The surface this nanobody covers on its target, a probable Fe(2+)-trafficking protein from unclassified Gammaproteobacteria, is made of two helical stretches, a methionine-bearing loop between them and the edge of a proline-rich loop. The effects described here come from structure prediction, models and outcomes alike, and real binding may differ.

Target sequence: MTDKIFCKLLQEELPRLDAPPFPGAKGEEIFRHYSAKAWQQWQDLQTMLINEKHLNMMDKAHRRYLTEQRTQFFAGADVDQAEGYTAPEL

Starting nanobody: EVQLVESGGGLVQAGGSLRLSCAASGSIVSALLVGWYRQAPGKQRVVVASITRGDKIEYSNSVKGRFTISRDNAKNTVYLQMNSLKPEDTAVYYCWLLSKSLNEYWGQGTQVTVSS

The predicted pose of the binder on its target:
């Protein structure tokens, strides 16, 4: 039996994550309400933002920028554009 | 979740070598950054070496040319080869990982002591 969840971002029944993507209430929220596909779309955007904006992962301000973009992504708001990326539709 | 376990620390004479290992319980291939920090007594923890997912390597100026960071993705392990050791390299060495979820993970540290 395939474990599926109704994904709040993509608005359809899709396979769930195997586990919360990170600890804490926010990671649990993503695990309970979003699909593995939505998480993968965020991971693709994160990689594009790191590369296109030349982010330094040793810099805490750059890491905070990414956590802010992640919050906006799962809220369905407009996120900063990266070359070749299309924001998910709400 | 990632657990990091350092090994390979010990006592060595100046000019000697040690190899530190950091075994990870989670995949290091997907980590955004892995590396080594050290903390000398009474000092702040500072970066020693780091390696990105794309294999970009950076060293602190104090260790460049003497230390080499590497990783073995099949063994899920990060190494620090420390050559030409000096008394000022005496510190607790910590393995550090930044996950793709932007979480930091630290090992418990391994003591390196360099005697003159």
């Amino acid at each position: 039996m395939t474990d599926k969840i109704f994904c709040k971002l993509l608005q359809e029944e899709l396979p769930r994550l195997d586990a919360p993507p990170f600890p804490g209430a926010k990671g649990e929220e993503i695990f309970r309400h979003y699909s593995a596909k939505a998480w993968q779309q965020w991971q693709d955007l994160q990689t594009m933002l790191i590369n296109e904006k030349h982010l330094n992962m040793m810099d805490k301000a750059h890491r905070r920028y990414l956590t802010e973009q992640r919050t906006q992504f799962f809220a369905g708001a407009d996120v900063d554009q990266a070359e070749g990326y299309t924001a998910p539709e709400l | 979740e990632v657990q990091l376990v350092e090994s390979g620390g010990g006592l060595v004479q100046a000019g000697g070598s040690l190899r530190l290992s950091c075994a990870a319980s989670g995949s290091i291939v997907s980590a955004l950054l892995v590396g080594w920090y050290r903390q000398a007594p009474g000092k702040q923890r500072v970066v020693v070496a780091s390696i990105t997912r794309g294999d970009k390597i950076e060293y602190s100026n104090s260790v460049k040319g003497r230390f080499t960071i590497s990783r073995d993705n099949a063994k899920n392990t990060v190494y620090l080869q420390m050559n030409s050791l000096k008394p000022e390299d005496t510190a607790v060495y910590y393995c550090w990982l930044l996950s793709k979820s932007l979480n930091e993970y630290w090992g418990q540290g391994t003591q390196v002591t360099v005697s003159s």

Numbering runs sequentially along each chain, without an antibody scheme. The nanobody's CDR1 and nearby framework lie over target Ile50, Met57 and Met58, while CDR3 reaches along the helices to Pro21 and Phe22. Every edit is in the nanobody, and each mutant is compared with the template, the best design so far.

## Mutant 1: L32N

With L32N, predicted binding is much weaker. Leu32 in CDR1 rests against target Ile50 and Met57, whereas the mutant has no reliable pose. A polar amide is probably a poor partner for these greasy side chains.

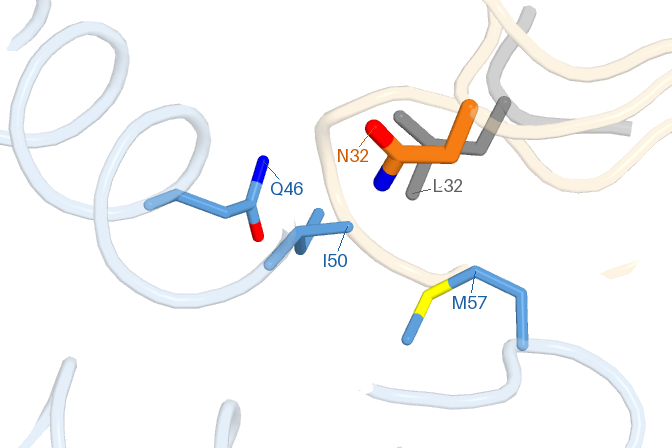
L32N near target Gln46, Ile50 and Met57, with the old side chain gray, the new one orange and target residues blue. Throughout, dashed lines are the polar contacts of just the one model drawn; the description keeps to bonds found in a majority of the models.

## Mutant 2: R53S/K100R

R53S/K100R scores above the template and replaces it. Arg53 in CDR2 only grazes target Thr47, and serine makes no lasting contact. In CDR3, Arg100 keeps the backbone hydrogen bond to target Gln46 but lacks the lysine's packing against Gln43. These contacts don't explain the gain, which could come from either edit.

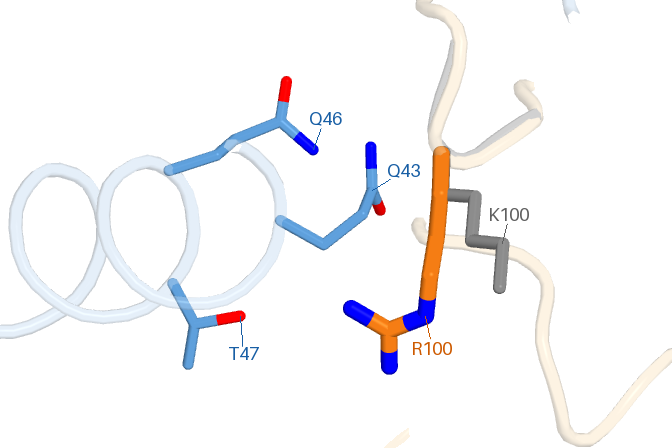
K100R beside target Gln43, Gln46 and Thr47.

## Mutant 3: R100S/E104Y

R100S/E104Y falls far below the template. The model no longer places the nanobody with confidence. Tyrosine cannot reproduce the salt bridge from CDR3 Glu104 to target Arg63, which seems the likelier problem, since the bond from position 100 to target Gln46 uses the backbone.

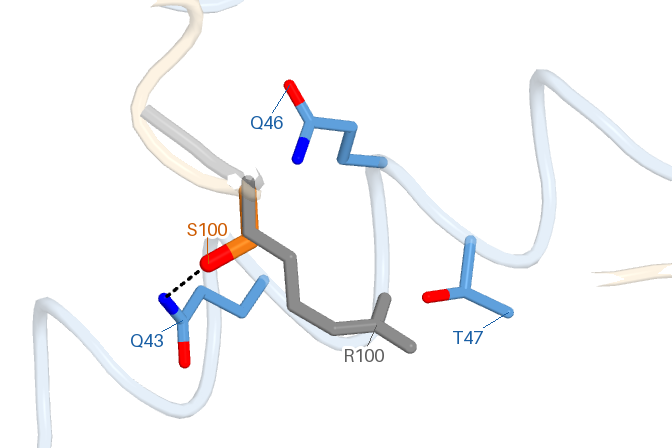
R100S with target Gln43, Gln46 and Thr47.

## Mutant 4: S101Y/E104K

Predicted binding is far weaker for S101Y/E104K, and no dependable pose emerges. Ser101 in CDR3 touches target Phe22, hydrogen-bonds to the backbone of Pro21 and bonds through its own backbone to Arg70. Tyrosine may be too large there, while Lys104 would put a positive charge by target Arg63. Either could be responsible.

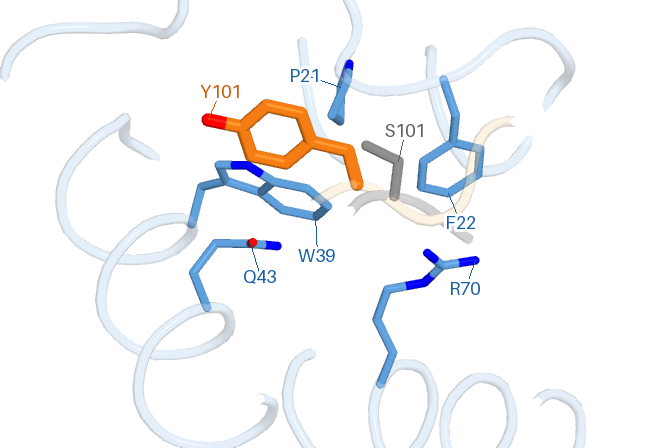
S101Y laid onto the template's pose, among target Pro21, Phe22, Trp39, Gln43 and Arg70.

## Mutant 5: L33I/L98F

L33I/L98F gives stronger predicted binding and becomes the template. Both positions keep their target partners: Met57 and Met58 for Ile33 in CDR1, Met57 and Arg63 for Phe98 in CDR3. Nanobody Leu102 also gains packing against target Arg70. An aromatic face suits both methionine and arginine, so Phe98 may fit more closely, though the credit belongs to the pair.

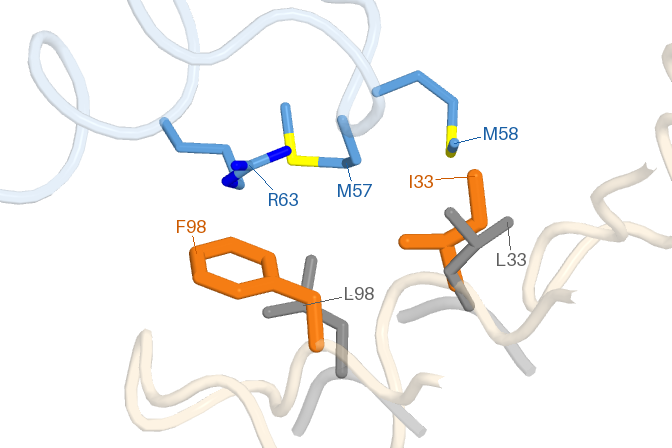
L33I and L98F against target Met57, Met58 and Arg63.

## Mutant 6: L32Y

L32Y scores well below the template. Tyrosine still meets target Ile50 and Met57, and adds packing and a hydrogen bond with Gln46. However, nanobody Arg100 loses hydrogen bonds it makes in the current template to target Gln43 and Thr47. The larger ring may disturb the neighboring CDR3. Taken with L32N, this suggests position 32 wants a medium-sized nonpolar side chain.

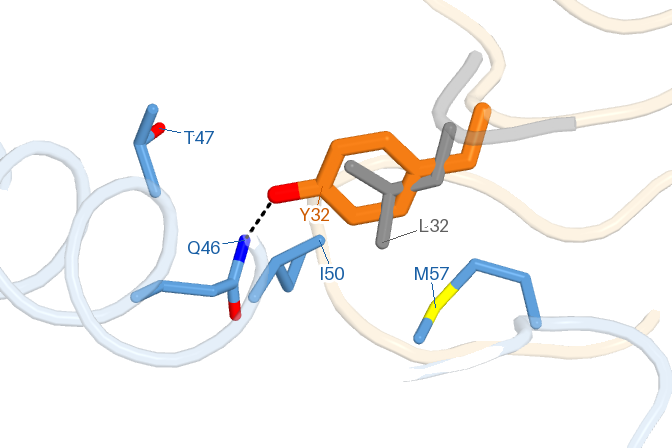
L32Y next to target Gln46, Thr47, Ile50 and Met57.

## Mutant 7: I33F/Y105W

For I33F/Y105W, predicted binding is much weaker. Ile33 sits on target Met57 and Met58, and Tyr105 in CDR3 just brushes Pro23. With both enlarged, the pose becomes uncertain. Crowding at the methionines is plausible, but the tryptophan could also contribute.

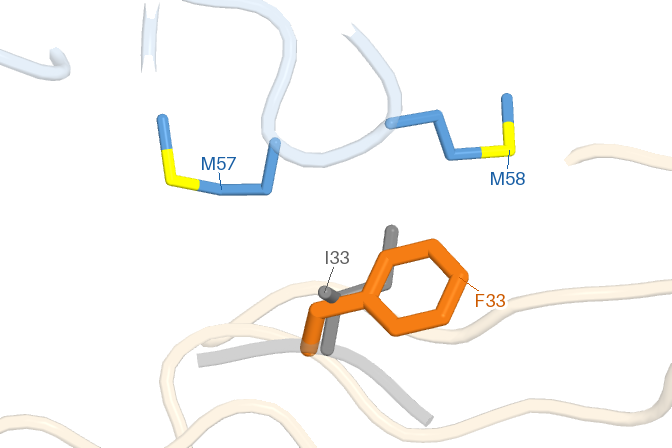
I33F at target Met57 and Met58.

## Mutant 8: I33L/Y105V

I33L/Y105V scores below the template. The restored leucine still contacts target Met57 and Met58, Val105 loses the faint touch on Pro23, and nanobody Arg100 gains packing against target Gln43. The cost may lie in the shape of residue 33 or in losing the tyrosine; the contacts don't settle it.

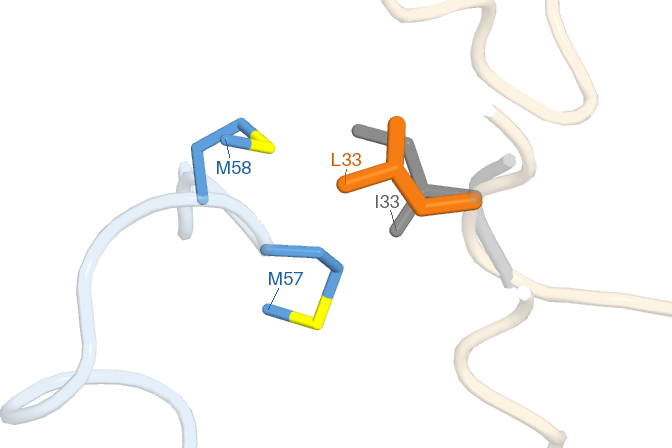
I33L alongside target Met57 and Met58.

## Mutant 9: I33K/F98V

I33K/F98V leaves predicted binding far weaker, with no trustworthy pose. Lysine brings a charge to the spot facing target Met57 and Met58, and valine offers much less surface than Phe98 to Met57 and Arg63. Together they probably undermine the hydrophobic center of the interface.

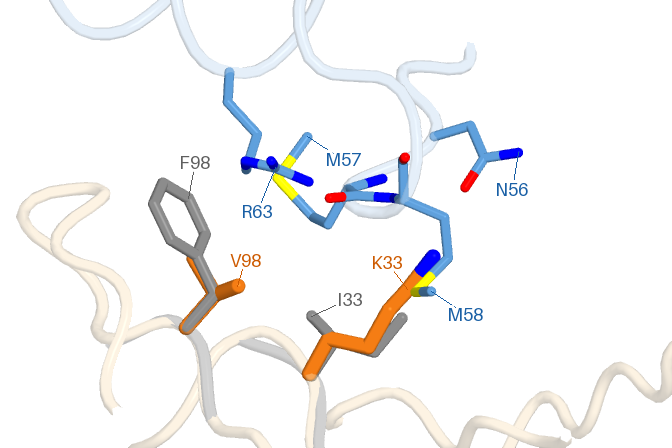
I33K and F98V laid onto the template's pose, near target Asn56, Met57, Met58 and Arg63.

## Mutant 10: V34I

V34I scores about level with the template and is not kept. Neither side chain at this CDR1 position holds a contact with the target, so an extra methylene presumably matters little.

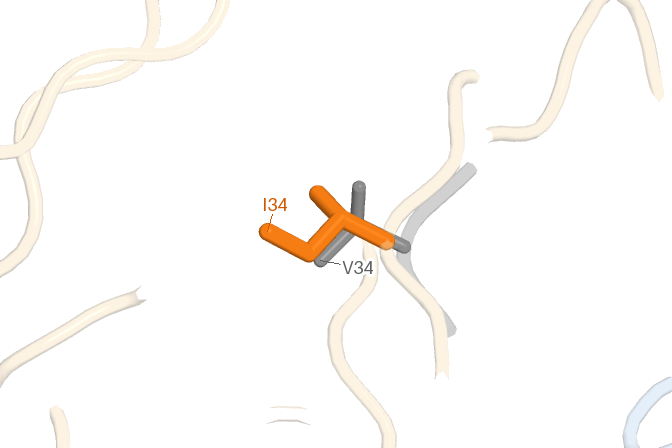
V34I, with no target residue close enough to draw.

## Mutant 11: I33L/R100K

Predicted binding is weaker with I33L/R100K. Leu33 keeps both target methionines as partners. Lys100 retains backbone hydrogen bonds to target Gln43 and Gln46, but lacks the arginine's side-chain bonds to Gln43 and Thr47. That loss may matter, although both mutants that restore Leu33 score lower, which hints at a preference for isoleucine over leucine.

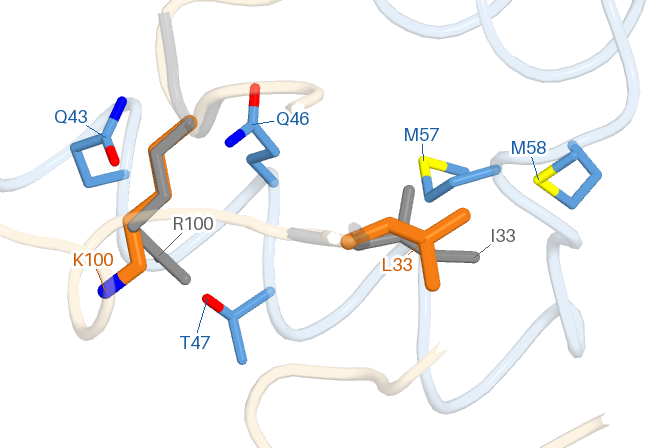
R100K and I33L with target Gln43, Gln46, Thr47, Met57 and Met58.

## Mutant 12: N103V

N103V scores above the template and is carried forward. Asn103 in CDR3 makes glancing contact with target Phe22, and valine lightly touches both Phe22 and Pro23. A nonpolar side chain may suit that edge better, though such faint contacts are a thin explanation. The gain comes despite nanobody Arg100 losing its hydrogen bond to target Thr47.

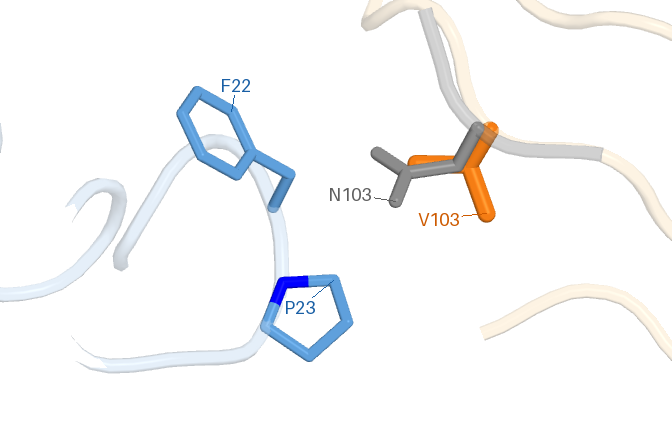
N103V beside target Phe22 and Pro23.

## Mutant 13: R100S/E104G

R100S/E104G lands far below the template. Ser100 preserves the backbone bonds to target Gln43 and Gln46 and adds a side-chain bond to Gln43. Gly104, in contrast, gives up the salt bridge to target Arg63 and makes no stable contact. That missing charge pair is the leading suspect, and glycine may also loosen the loop.

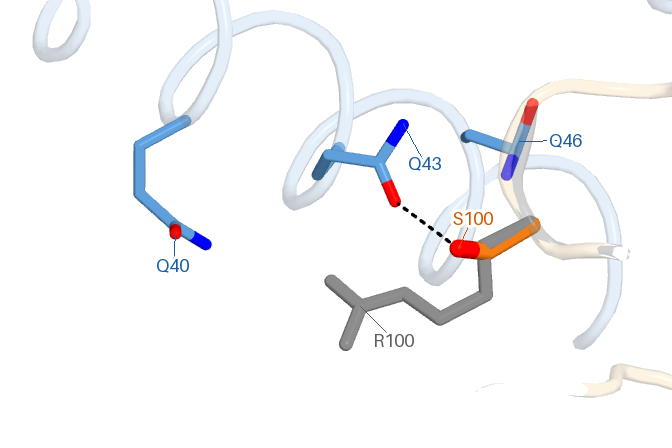
R100S near target Gln40, Gln43 and Gln46.

## Mutant 14: I33V/W96F

With I33V/W96F, predicted binding is stronger, and the pair enters the template. Val33 still covers target Met57 and Met58. At the base of CDR3, Phe96 keeps the tryptophan's contact with Met58 and also reaches Arg63. Framework Tyr37 now hydrogen-bonds to target Arg63 and the Met58 backbone, and nanobody Glu104 gains packing against Arg63. The smaller side chains may let the surfaces settle closer, though their separate effects are unknown.

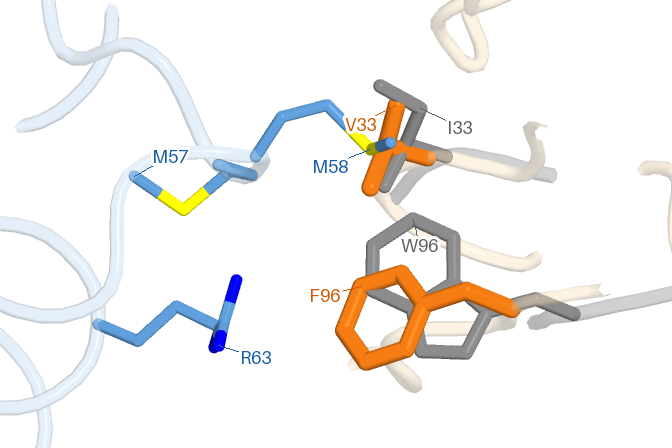
W96F and I33V around target Met57, Met58 and Arg63.

## Mutant 15: S50Q/L102V

S50Q/L102V scores far below the template and cannot be positioned reliably. Ser50 in CDR2 lies against target Met58, where glutamine may not fit. Leu102 in CDR3 nestles among target Gln46, Leu66, Thr67 and Arg70, and the shorter valine could leave a gap.

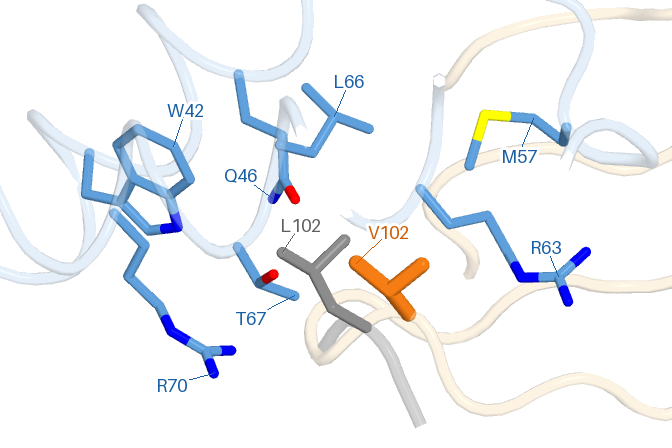
L102V among target Trp42, Gln46, Met57, Arg63, Leu66, Thr67 and Arg70.

## Mutant 16: F96Q/L102W

F96Q/L102W makes predicted binding much weaker, again without a settled pose. Glutamine removes the ring lying against target Met58 and Arg63, while tryptophan may overfill the space Leu102 occupies between the helices. Both a smaller and a larger residue at 102 accompany big drops, but each comes with another edit.

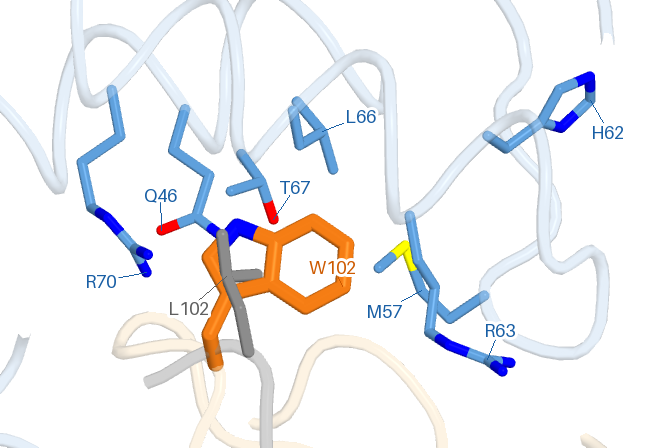
L102W among target Gln46, Met57, His62, Arg63, Leu66, Thr67 and Arg70.

## Mutant 17: R100N

R100N leaves predicted binding essentially unchanged, so the template stays. Asparagine makes the same backbone hydrogen bonds to target Gln43 and Gln46. At least in this template, the arginine side chain appears dispensable, which strengthens the suspicion that position 104 drives the drops in the R100S pairs.

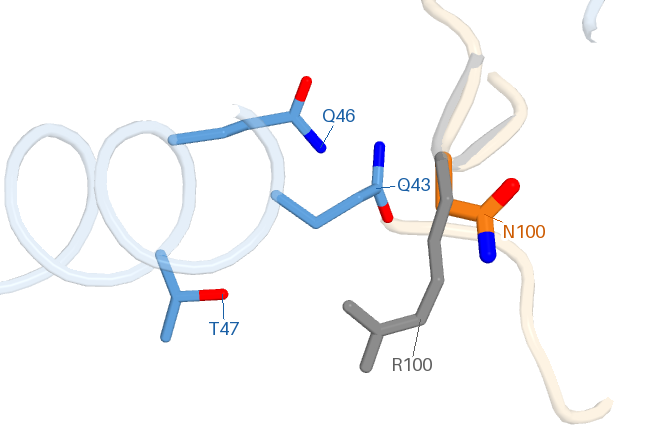
R100N by target Gln43, Gln46 and Thr47.

## What this target wants

The best design is mutant 14, which carries L33V/R53S/W96F/L98F/K100R/N103V relative to the start. It scores far above the starting nanobody, and its interface is modelled with confidence.

Final sequence: EVQLVESGGGLVQAGGSLRLSCAASGSIVSALVVGWYRQAPGKQRVVVASITSGDKIEYSNSVKGRFTISRDNAKNTVYLQMNSLKPEDTAVYYCFLFSRSLVEYWGQGTQVTVSS

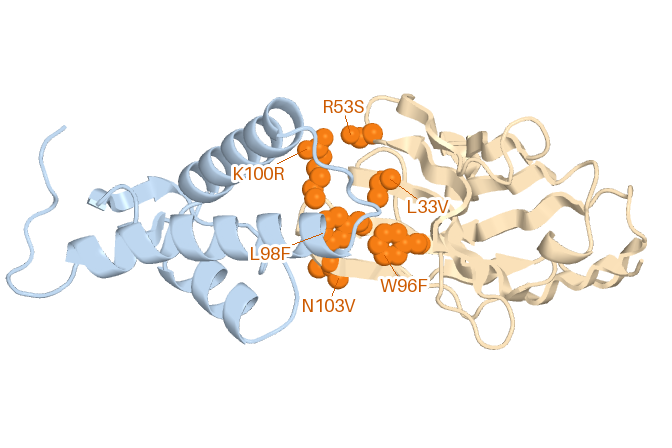
The whole final complex, with the target pale blue, the nanobody pale orange and side chains that differ from the start as orange spheres.

The predictions favor a close, mostly nonpolar fit around target Ile50, Met57 and Met58. On the nanobody, that means leucine at 32, a compact branched residue such as valine at 33, and phenylalanines at 96 and 98. Val47 and the small Ser50 also meet target Met58, and Tyr37 bonds to its backbone.

They also favor an acidic partner for target Arg63, supplied by nanobody Glu104, with Tyr37 and both phenylalanines surrounding the same arginine. Further along CDR3, the best design has a small Ser101 by target Pro21 and Phe22, Leu102 between the helices and a nonpolar Val103 at the edge. Position 100 works mainly through its backbone and accepts arginine or asparagine.

What the predictions most directly disfavor is asparagine or tyrosine at 32. On the less certain evidence of paired edits, they also argue against charge or bulk at 33, a polar residue at 96, a small one at 98, enlarging 50 or 101, resizing Leu102 and giving up the negative charge at 104.